Scientist: The target is an N-acetylmuramoyl-L-alanine amidase from Holdemanella, possibly just one domain of it. Where does the nanobody sit?

Colleague: On a patch of helix, strand and loop that mixes hydrophobic and charged side chains. Every structure and binding effect here is a computed estimate, which only experiments could confirm.

Scientist: I'll number each chain sequentially, without an antibody scheme.

The target is: MHLNSSEYEANGYEIYCDFNNKNTLKVSNSILKQLDQFDYSTNRGLLDTNETPLYVVKNNKVDAILIEAGFISDDSDLYYLKNYTKNIATAIAKGIKKSLN

The starting nanobody is: QVQLQESGGGLVQAGGSLRLSCAASGSISRSDVMGWYRQAPGKEREFVAGILSSGIADYADSVKGRFTISRDNAKNTVYLQMNSLKPEDTAVYYCAVGRVRYVFDYWYDESNWDYWGQGTQVTVSS

Backbone model:
């Protein structure tokens, strides 16, 4: 998991995926929609791994994405990450399930 | 901040072609979607086409097969090649850039685009 340290006090959730891969775009889109329904922070959207290569995504033989669920430097994000972990995980699982049918 | 400058608009006869360009200044990343909207007199602004840095694109049904969107990531420039133009294509065409939050359906809702150009007039005479 990569944490975005920002000089501008960033918050929110985002997903890194390969913009050349329609399947990971579809899965990531579905997950973001479920996280957005929980509305616990800012939807920062999708980031192209071809711009920001990540070890986990780059070195996998199968389709992979990385979910950044929040910034621990933001008090509100940290609160939800610590106290609502199950809700966030449920939203992610529901997004994956919906993207598969 | 991102500033967008459209060019290439003008007057053309039905059946003709035009190519619009839009150069972005400021911070544009490969994670941003670039696209085109248009607004005809008396109508709401509508989605025309959008494109990811990968080249994956989507088009409004009314322009599919006639318009082609393309993108030069090195120049932060998006293009719209408009062929087989019809009088109903007459509109002010706006360049737009936004963070990709959702793909495809997202591109049809203008509130999901963060930056807009000033627009360029395209007039198609019969």
């Amino acid at each position: 998991m990569h944490l975005n340290s920002s000089e501008y006090e960033a918050n929110g959730y985002e997903i890194y995926c390969d913009f050349n891969n329609k399947n990971t775009l579809k899965v990531s889109n579905s997950i973001l929609k479920q996280l957005d329904q929980f509305d616990y922070s800012t939807n920062r959207g999708l980031l192209d791994t071809n711009e920001t290569p990540l070890y986990v995504v780059k070195n996998n033989k199968v389709d992979a994405i990385l979910i950044e669920a929040g910034f621990i430097s933001d008090d509100s994000d940290l609160y939800y990450l610590k106290n609502y972990t199950k809700n966030i995980a449920t939203a992610i699982a529901k997004g994956i399930k919906k993207s598969l049918n | 901040q991102v500033q967008l400058q459209e060019s290439g608009g003008g007057l053309v006869q039905a059946g003709g072609s035009l190519r619009l360009s839009c150069a972005a200044s400021g911070s544009i990343s490969r994670s941003d979607v670039m696209g085109w909207y248009r607004q005809a007199p008396g109508k709401e602004r509508e989605f025309v086409a959008g494109i990811l840095s990968s080249g994956i694109a989507d088009y409004a049904d009314s322009v599919k097969g006639r318009f082609t969107i393309s993108r030069d990531n090195a120049k932060n420039t998006v293009y719209l090649q408009m062929n087989s133009l019809k009088p109903e294509d007459t509109a002010v065409y706006y360049c737009a850039v936004g963070r990709v939050r959702y793909v495809f359906d997202y591109w049809y809702d203008e509130s999901n685009w963060d930056y807009w150009g000033q627009g360029t007039q395209v007039t198609v005479s019969s």

The first step is Y106->D in the nanobody's CDR3, where the tyrosine has no stable contact. What happens?

Colleague: Predicted binding is about the same, so the starting design remains the current lead. D106 forms a salt bridge with target K33, while binder V103 loses its backbone hydrogen bond to target N29. Gain and loss may cancel.

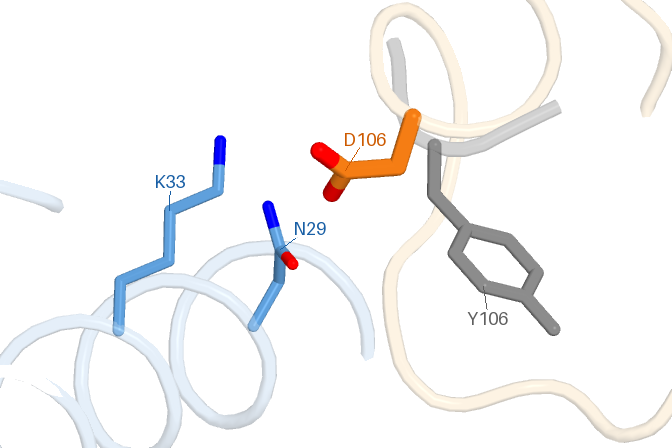
Y106->D near target N29 and K33, with the old side chain gray, the new one orange and target residues blue. Each close-up shows one of several predicted models, with close polar atoms joined by dashes; the text goes by what most predictions agree on, which may be fewer bonds.

Scientist: What about Y102->I with D105->S, both in CDR3? Y102 lies against target N29, L32, K33 and D36 and hydrogen-bonds to D36 and N43. D105 has no lasting contact.

Colleague: The pair is expected to hurt, and the nanobody has no reliable placement. Isoleucine lacks the tyrosine's ring and hydroxyl, a likely cause, though the serine could contribute.

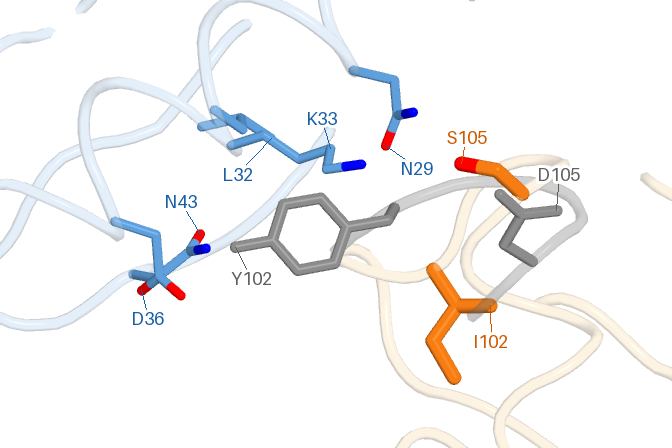
Y102->I and D105->S with target N29, L32, K33, D36 and N43.

Scientist: And V33->A in CDR1? That valine makes no consistent contact.

Colleague: Binding is predicted to be essentially unchanged, and the substitution isn't kept. Alanine makes no consistent contact either, so the position probably matters little to the interface.

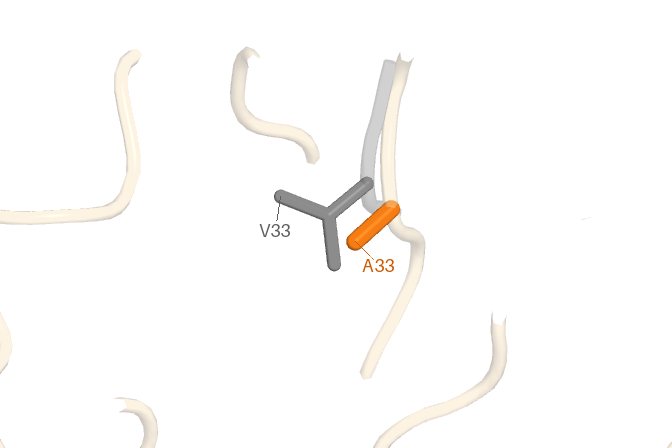
V33->A, with no target residue near enough to draw.

Scientist: Suppose Y102->R alone replaces the tyrosine lying on the target's helix. Arginine could pair with target D36.

Colleague: It is predicted to weaken binding, with no trustworthy pose. D36 is acidic, but target K33 is positive and L32 hydrophobic. An aromatic ring with a hydroxyl probably suits that mixture better.

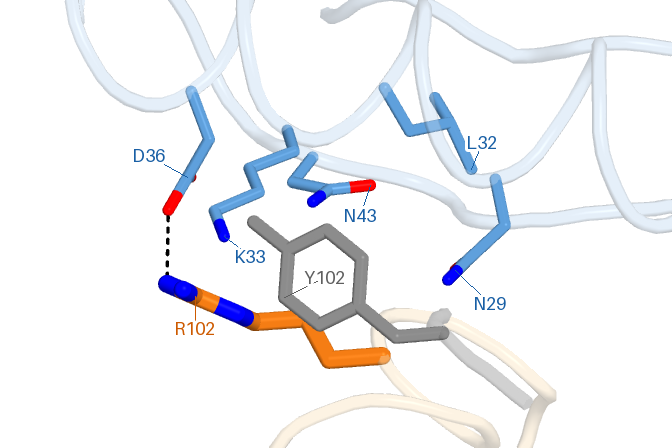
Y102->R with target N29, L32, K33, D36 and N43.

Scientist: Now take Y102->R with V103->H. The neighboring valine rests on target N29 and hydrogen-bonds to it through its backbone.

Colleague: That is expected to hurt, leaving the binding mode uncertain. Y102->R is unfavorable by itself, so we can't assign the histidine a role.

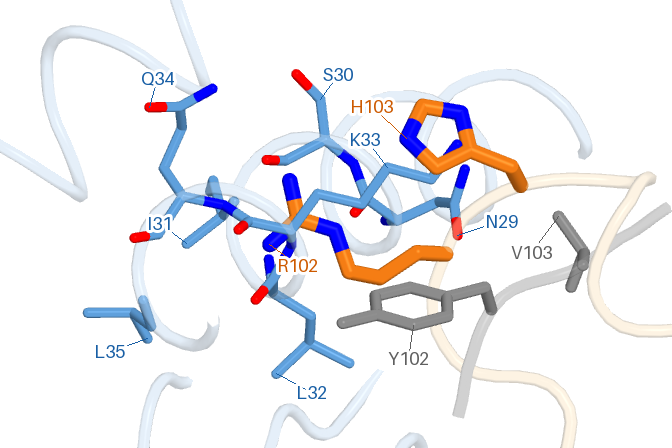
Y102->R and V103->H overlaid on the earlier design's pose, with target N29 through L35.

Scientist: Next come S29->R in CDR1 and Y108->S in CDR3. S29 grazes target E51, and Y108 has no regular contact.

Colleague: Together they are predicted to strengthen binding, and both enter the current lead. R29 brushes target R44, L46 and L47, while S108 has no regular contact. Arginine's reach may be useful, but such light contacts explain little, and neither substitution can be credited separately.

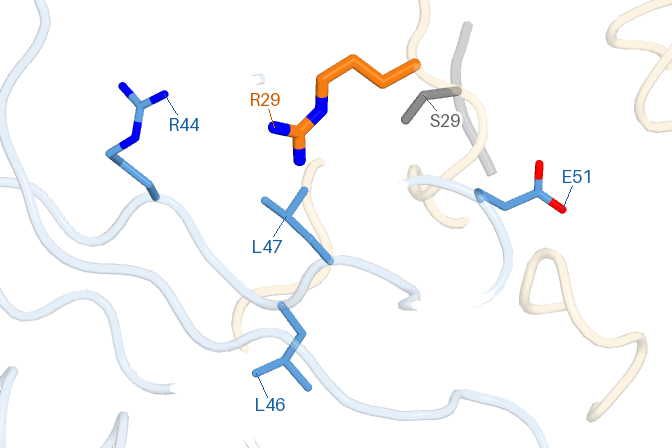
S29->R with target R44, L46, L47 and E51.

Scientist: How does V103->T fare? The valine still has its packing and backbone hydrogen bond with target N29.

Colleague: It is expected to hurt badly, and no dependable pose emerges. Threonine has nearly valine's shape but swaps a methyl for a hydroxyl, which suggests this position prefers a nonpolar side chain.

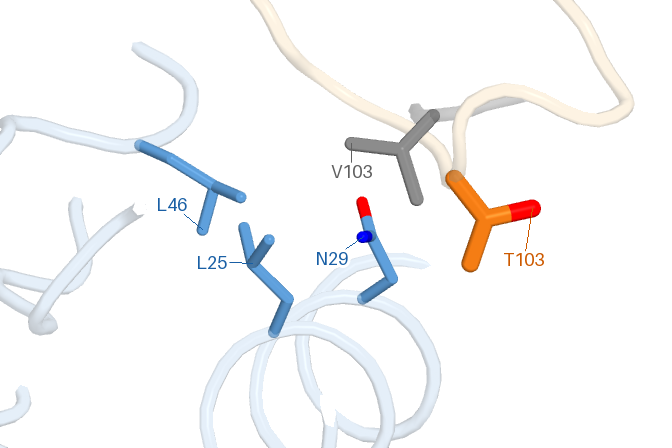
V103->T with target L25, N29 and L46.

Scientist: In CDR2, S54 hydrogen-bonds to the backbone of target F19 and sits against F19 and N20. What does S54->N do?

Colleague: It is expected to help and joins the current lead. N54 keeps the backbone bond and packing at F19, and its longer amide adds a hydrogen bond to N20, a plausible source of the gain.

Other contacts shift too. Binder S31 now packs against target D48, and framework N73 touches and hydrogen-bonds to target E51. Binder R30 loses a salt bridge to E51, and binder L52 and I56 stop packing against target F19 and K22, respectively.

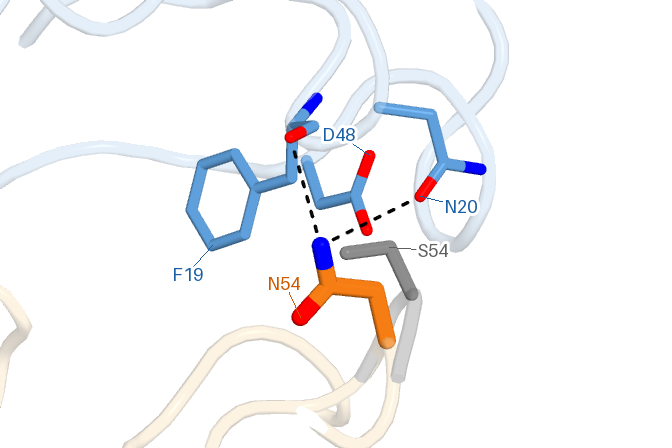
S54->N with target F19, N20 and D48.

Scientist: Next door, S53 hydrogen-bonds to target D48. What about S53->T?

Colleague: The prediction is much weaker binding, without a credible placement. Threonine retains a hydroxyl, so perhaps its extra methyl crowds the site or turns that hydroxyl away from D48.

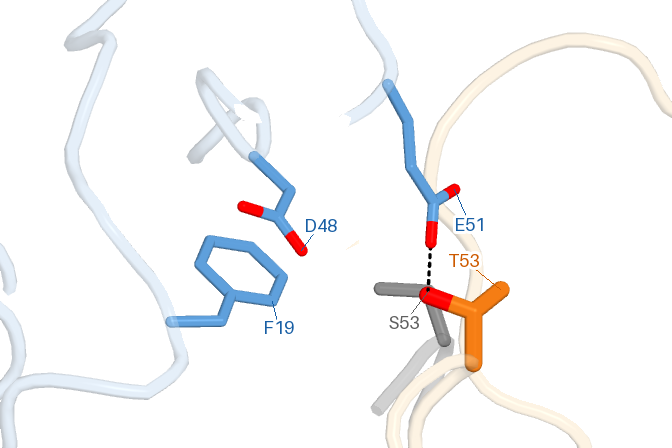
S53->T with target F19, D48 and E51.

Scientist: Consider R101->V in CDR3. The arginine lies against target N43 and hydrogen-bonds to its backbone.

Colleague: That is predicted to weaken binding sharply, and the pose is unresolved. A short, branched valine probably cannot reach along that loop, and its side chain offers no hydrogen bond.

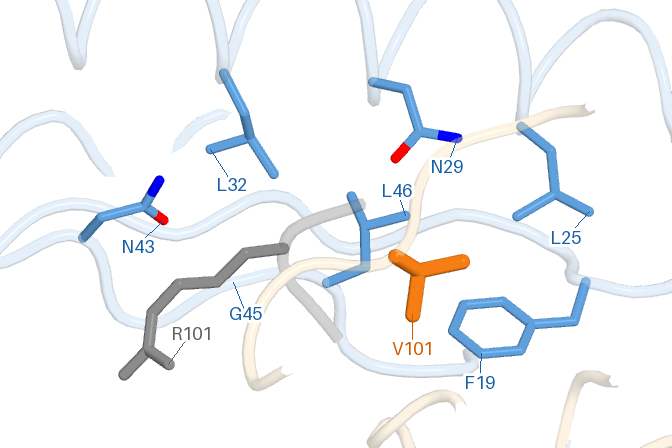
R101->V with target F19, L25, N29, L32, N43, G45 and L46.

Scientist: And D32->Y with R101->Y? D32, in CDR1, has no persistent contact, while R101 has that hold on target N43.

Colleague: The combination is expected to hurt greatly, with no convincing complex. Losing the arginine is a reasonable suspect, but this pair can't separate it from the added bulk in CDR1.

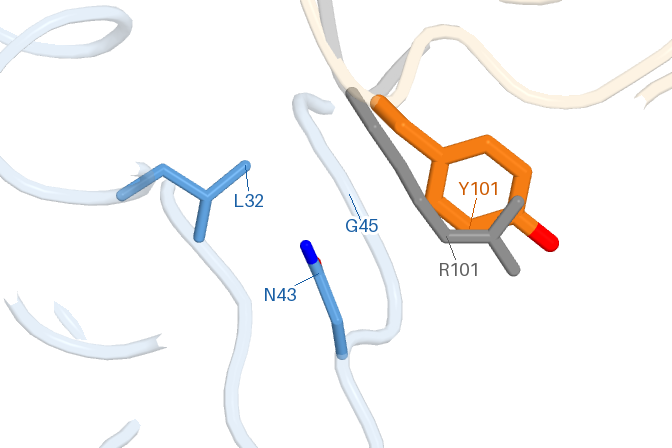
R101->Y with target L32, N43 and G45.

Scientist: What if R30->Q accompanies R101->G? R30, in CDR1, leans on target E51, and R101 on N43.

Colleague: Predicted binding falls steeply, and the orientation is uncertain. Glycine removes the side chain that meets N43 and may loosen CDR3, while glutamine removes a positive charge near E51. Either could contribute.

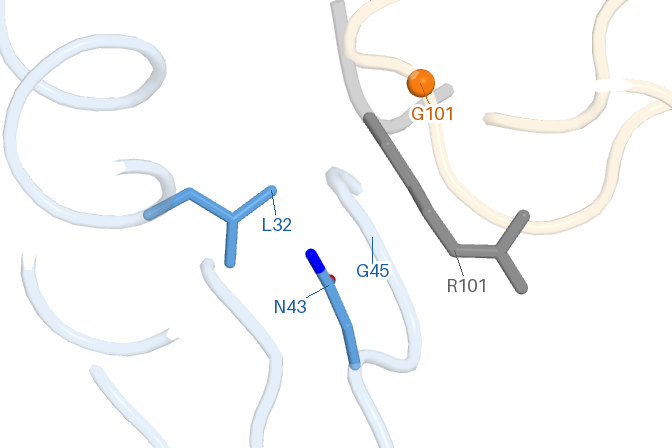
R101->G overlaid on the earlier design's pose, with target L32, N43 and G45.

Scientist: S31 in CDR1 nestles against target L47 and D48 and hydrogen-bonds to D48's backbone. What follows from S31->D?

Colleague: It is expected to hurt. D31 keeps the backbone bond but packs against E51 instead. Binder S53 loses its bond to D48, and binder R29 loses contacts it has in the current lead: a salt bridge with target E14 and a hydrogen bond to target R44's backbone. A negative charge beside acidic D48 and E51 probably displaces the loops.

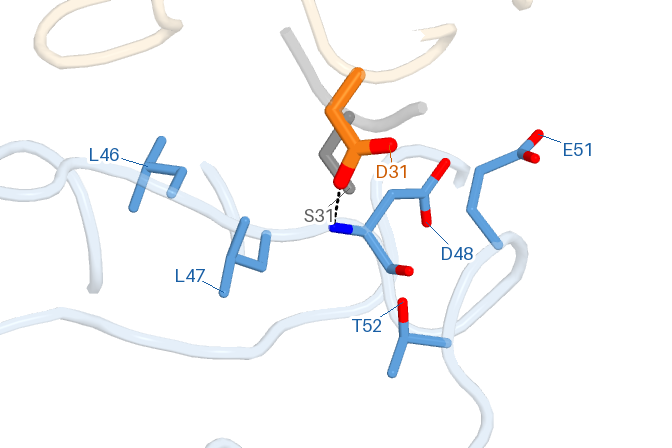
S31->D with target L46, L47, D48, E51 and T52.

Scientist: Then F104->G in CDR3, where the ring rests on target L25?

Colleague: This is predicted to weaken binding severely, and no pose is well supported. Glycine leaves nothing to cover the leucine and adds flexibility, so both hydrophobic contact and loop shape may suffer.

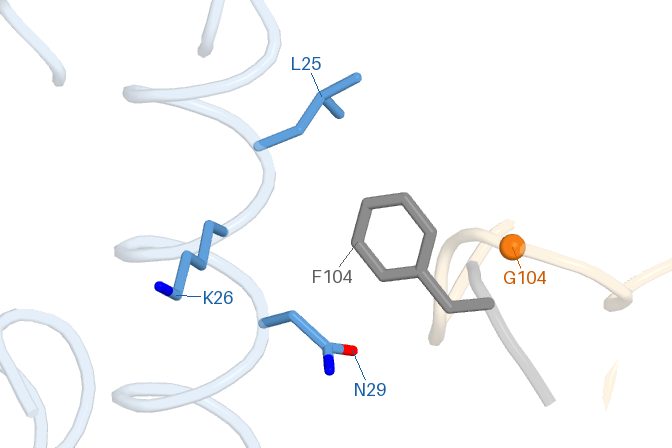
F104->G with target L25, K26 and N29.

Scientist: In the current lead, D105 forms a salt bridge with target K33. How about D105->Y?

Colleague: The predicted effect is roughly neutral, and aspartate stays. Y105 only skims target N29, and binder V103 loses its packing against target L25. The exposed salt bridge seems dispensable, perhaps because water competes for both charges.

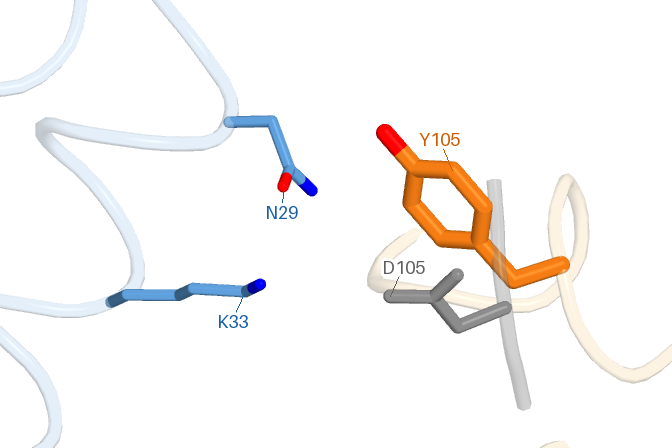
D105->Y with target N29 and K33.

Scientist: Take V103->I together with Y106->D. V103 now sits against target L25, and Y106 just brushes K33.

Colleague: The pair is expected to help, so both go into the current lead. Neither new residue holds a stable target contact, leaving the gain unexplained. Isoleucine keeps the position nonpolar and might support the loop. Y106->D alone is neutral in the starting design, but that different background prevents crediting isoleucine outright.

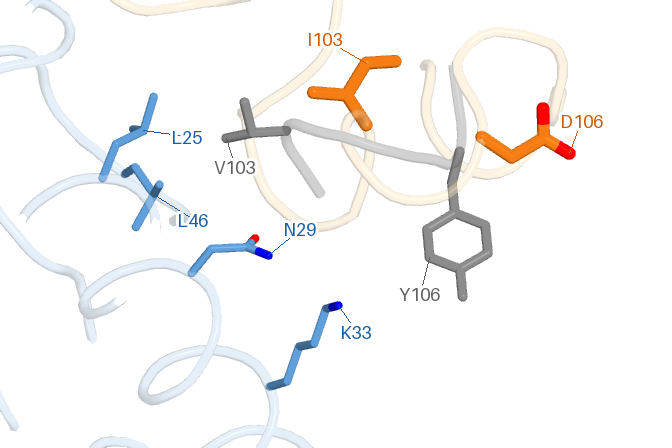
V103->I and Y106->D with target L25, N29, K33 and L46.

Scientist: What about S53->G with V100->L? S53 bonds to target D48. V100, in CDR3, fits against target F19 and L46, with a backbone-to-backbone hydrogen bond to L46.

Colleague: They are predicted to weaken binding greatly, with no reliable docked arrangement. Glycine removes the hydroxyl that meets D48, and leucine may be too large to let the backbones pair. The two effects can't be disentangled.

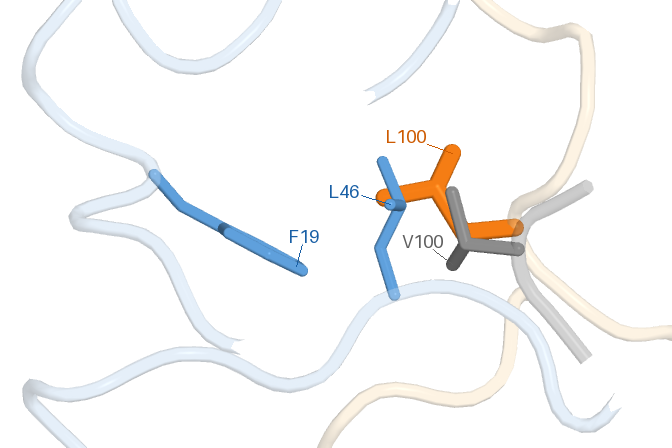
V100->L with target F19 and L46.

Scientist: I56 in CDR2 makes only glancing contact with target F19. What does I56->N give?

Colleague: It is predicted to strengthen binding and becomes part of the current lead. N56 has no sustained target contact, so contacts don't explain this. A polar side chain may simply suit a position facing water.

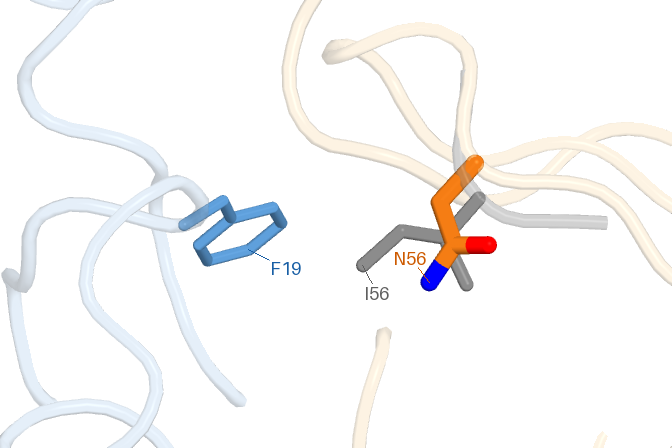
I56->N with target F19.

Scientist: And R101->Y on its own? The arginine still packs against target N43 and bonds to its backbone, and its own backbone now bonds to target N29.

Colleague: It is expected to hurt substantially, leaving no believable pose, so arginine stays. As with valine and glycine, the likely problem is losing a long, flexible hydrogen-bond donor. Bulk alone seems no replacement.

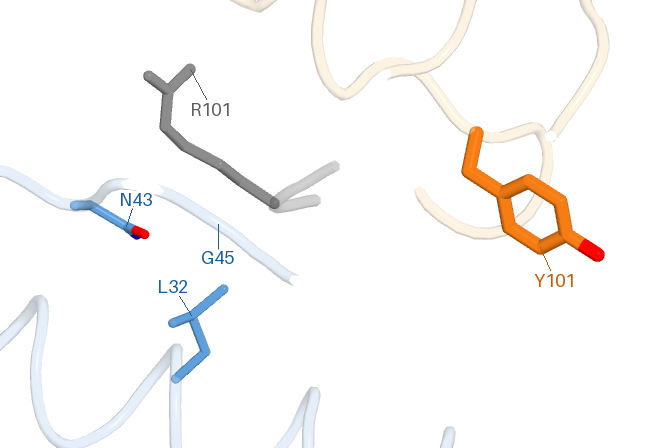
R101->Y overlaid on the earlier design's pose, with target L32, N43 and G45.

Scientist: Which design comes out best overall?

Colleague: The one carrying S29->R, S54->N, I56->N, V103->I, Y106->D and Y108->S. It is predicted to bind far better than the start, with moderate confidence in the modelled interface.

Its sequence is: QVQLQESGGGLVQAGGSLRLSCAASGSIRRSDVMGWYRQAPGKEREFVAGILSNGNADYADSVKGRFTISRDNAKNTVYLQMNSLKPEDTAVYYCAVGRVRYIFDDWSDESNWDYWGQGTQVTVSS

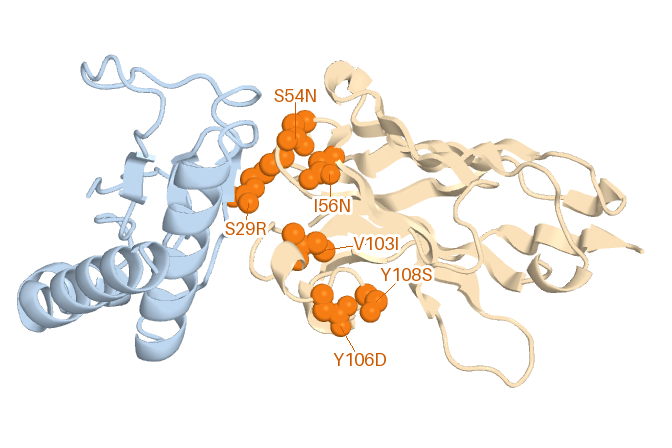
The final complex, with the target pale blue, the nanobody pale orange and side chains that differ from the start as orange spheres.

Scientist: So what does this target want from a binder?

Colleague: In CDR3, the predictions favor arginine at 101 against target N43, tyrosine at 102 against K33 and D36, and phenylalanine at 104 over L25. They also favor a nonpolar residue at 103. Binder V100 pairs with target L46's backbone, though no substitution tests it alone.

In CDR1 and CDR2, they favor small serines at 31 and 53 beside target D48, and asparagine at 54 for F19 and N20. Binder R29 reaches target E14, despite lying near the like charge of R44, and binder R30 and N73 meet E51. Positions 33, 56, 105 and 106 appear more tolerant.

The predictions argue against negative charge at binder position 31, threonine at 53 or 103, and replacing the side chains at 101, 102 and 104.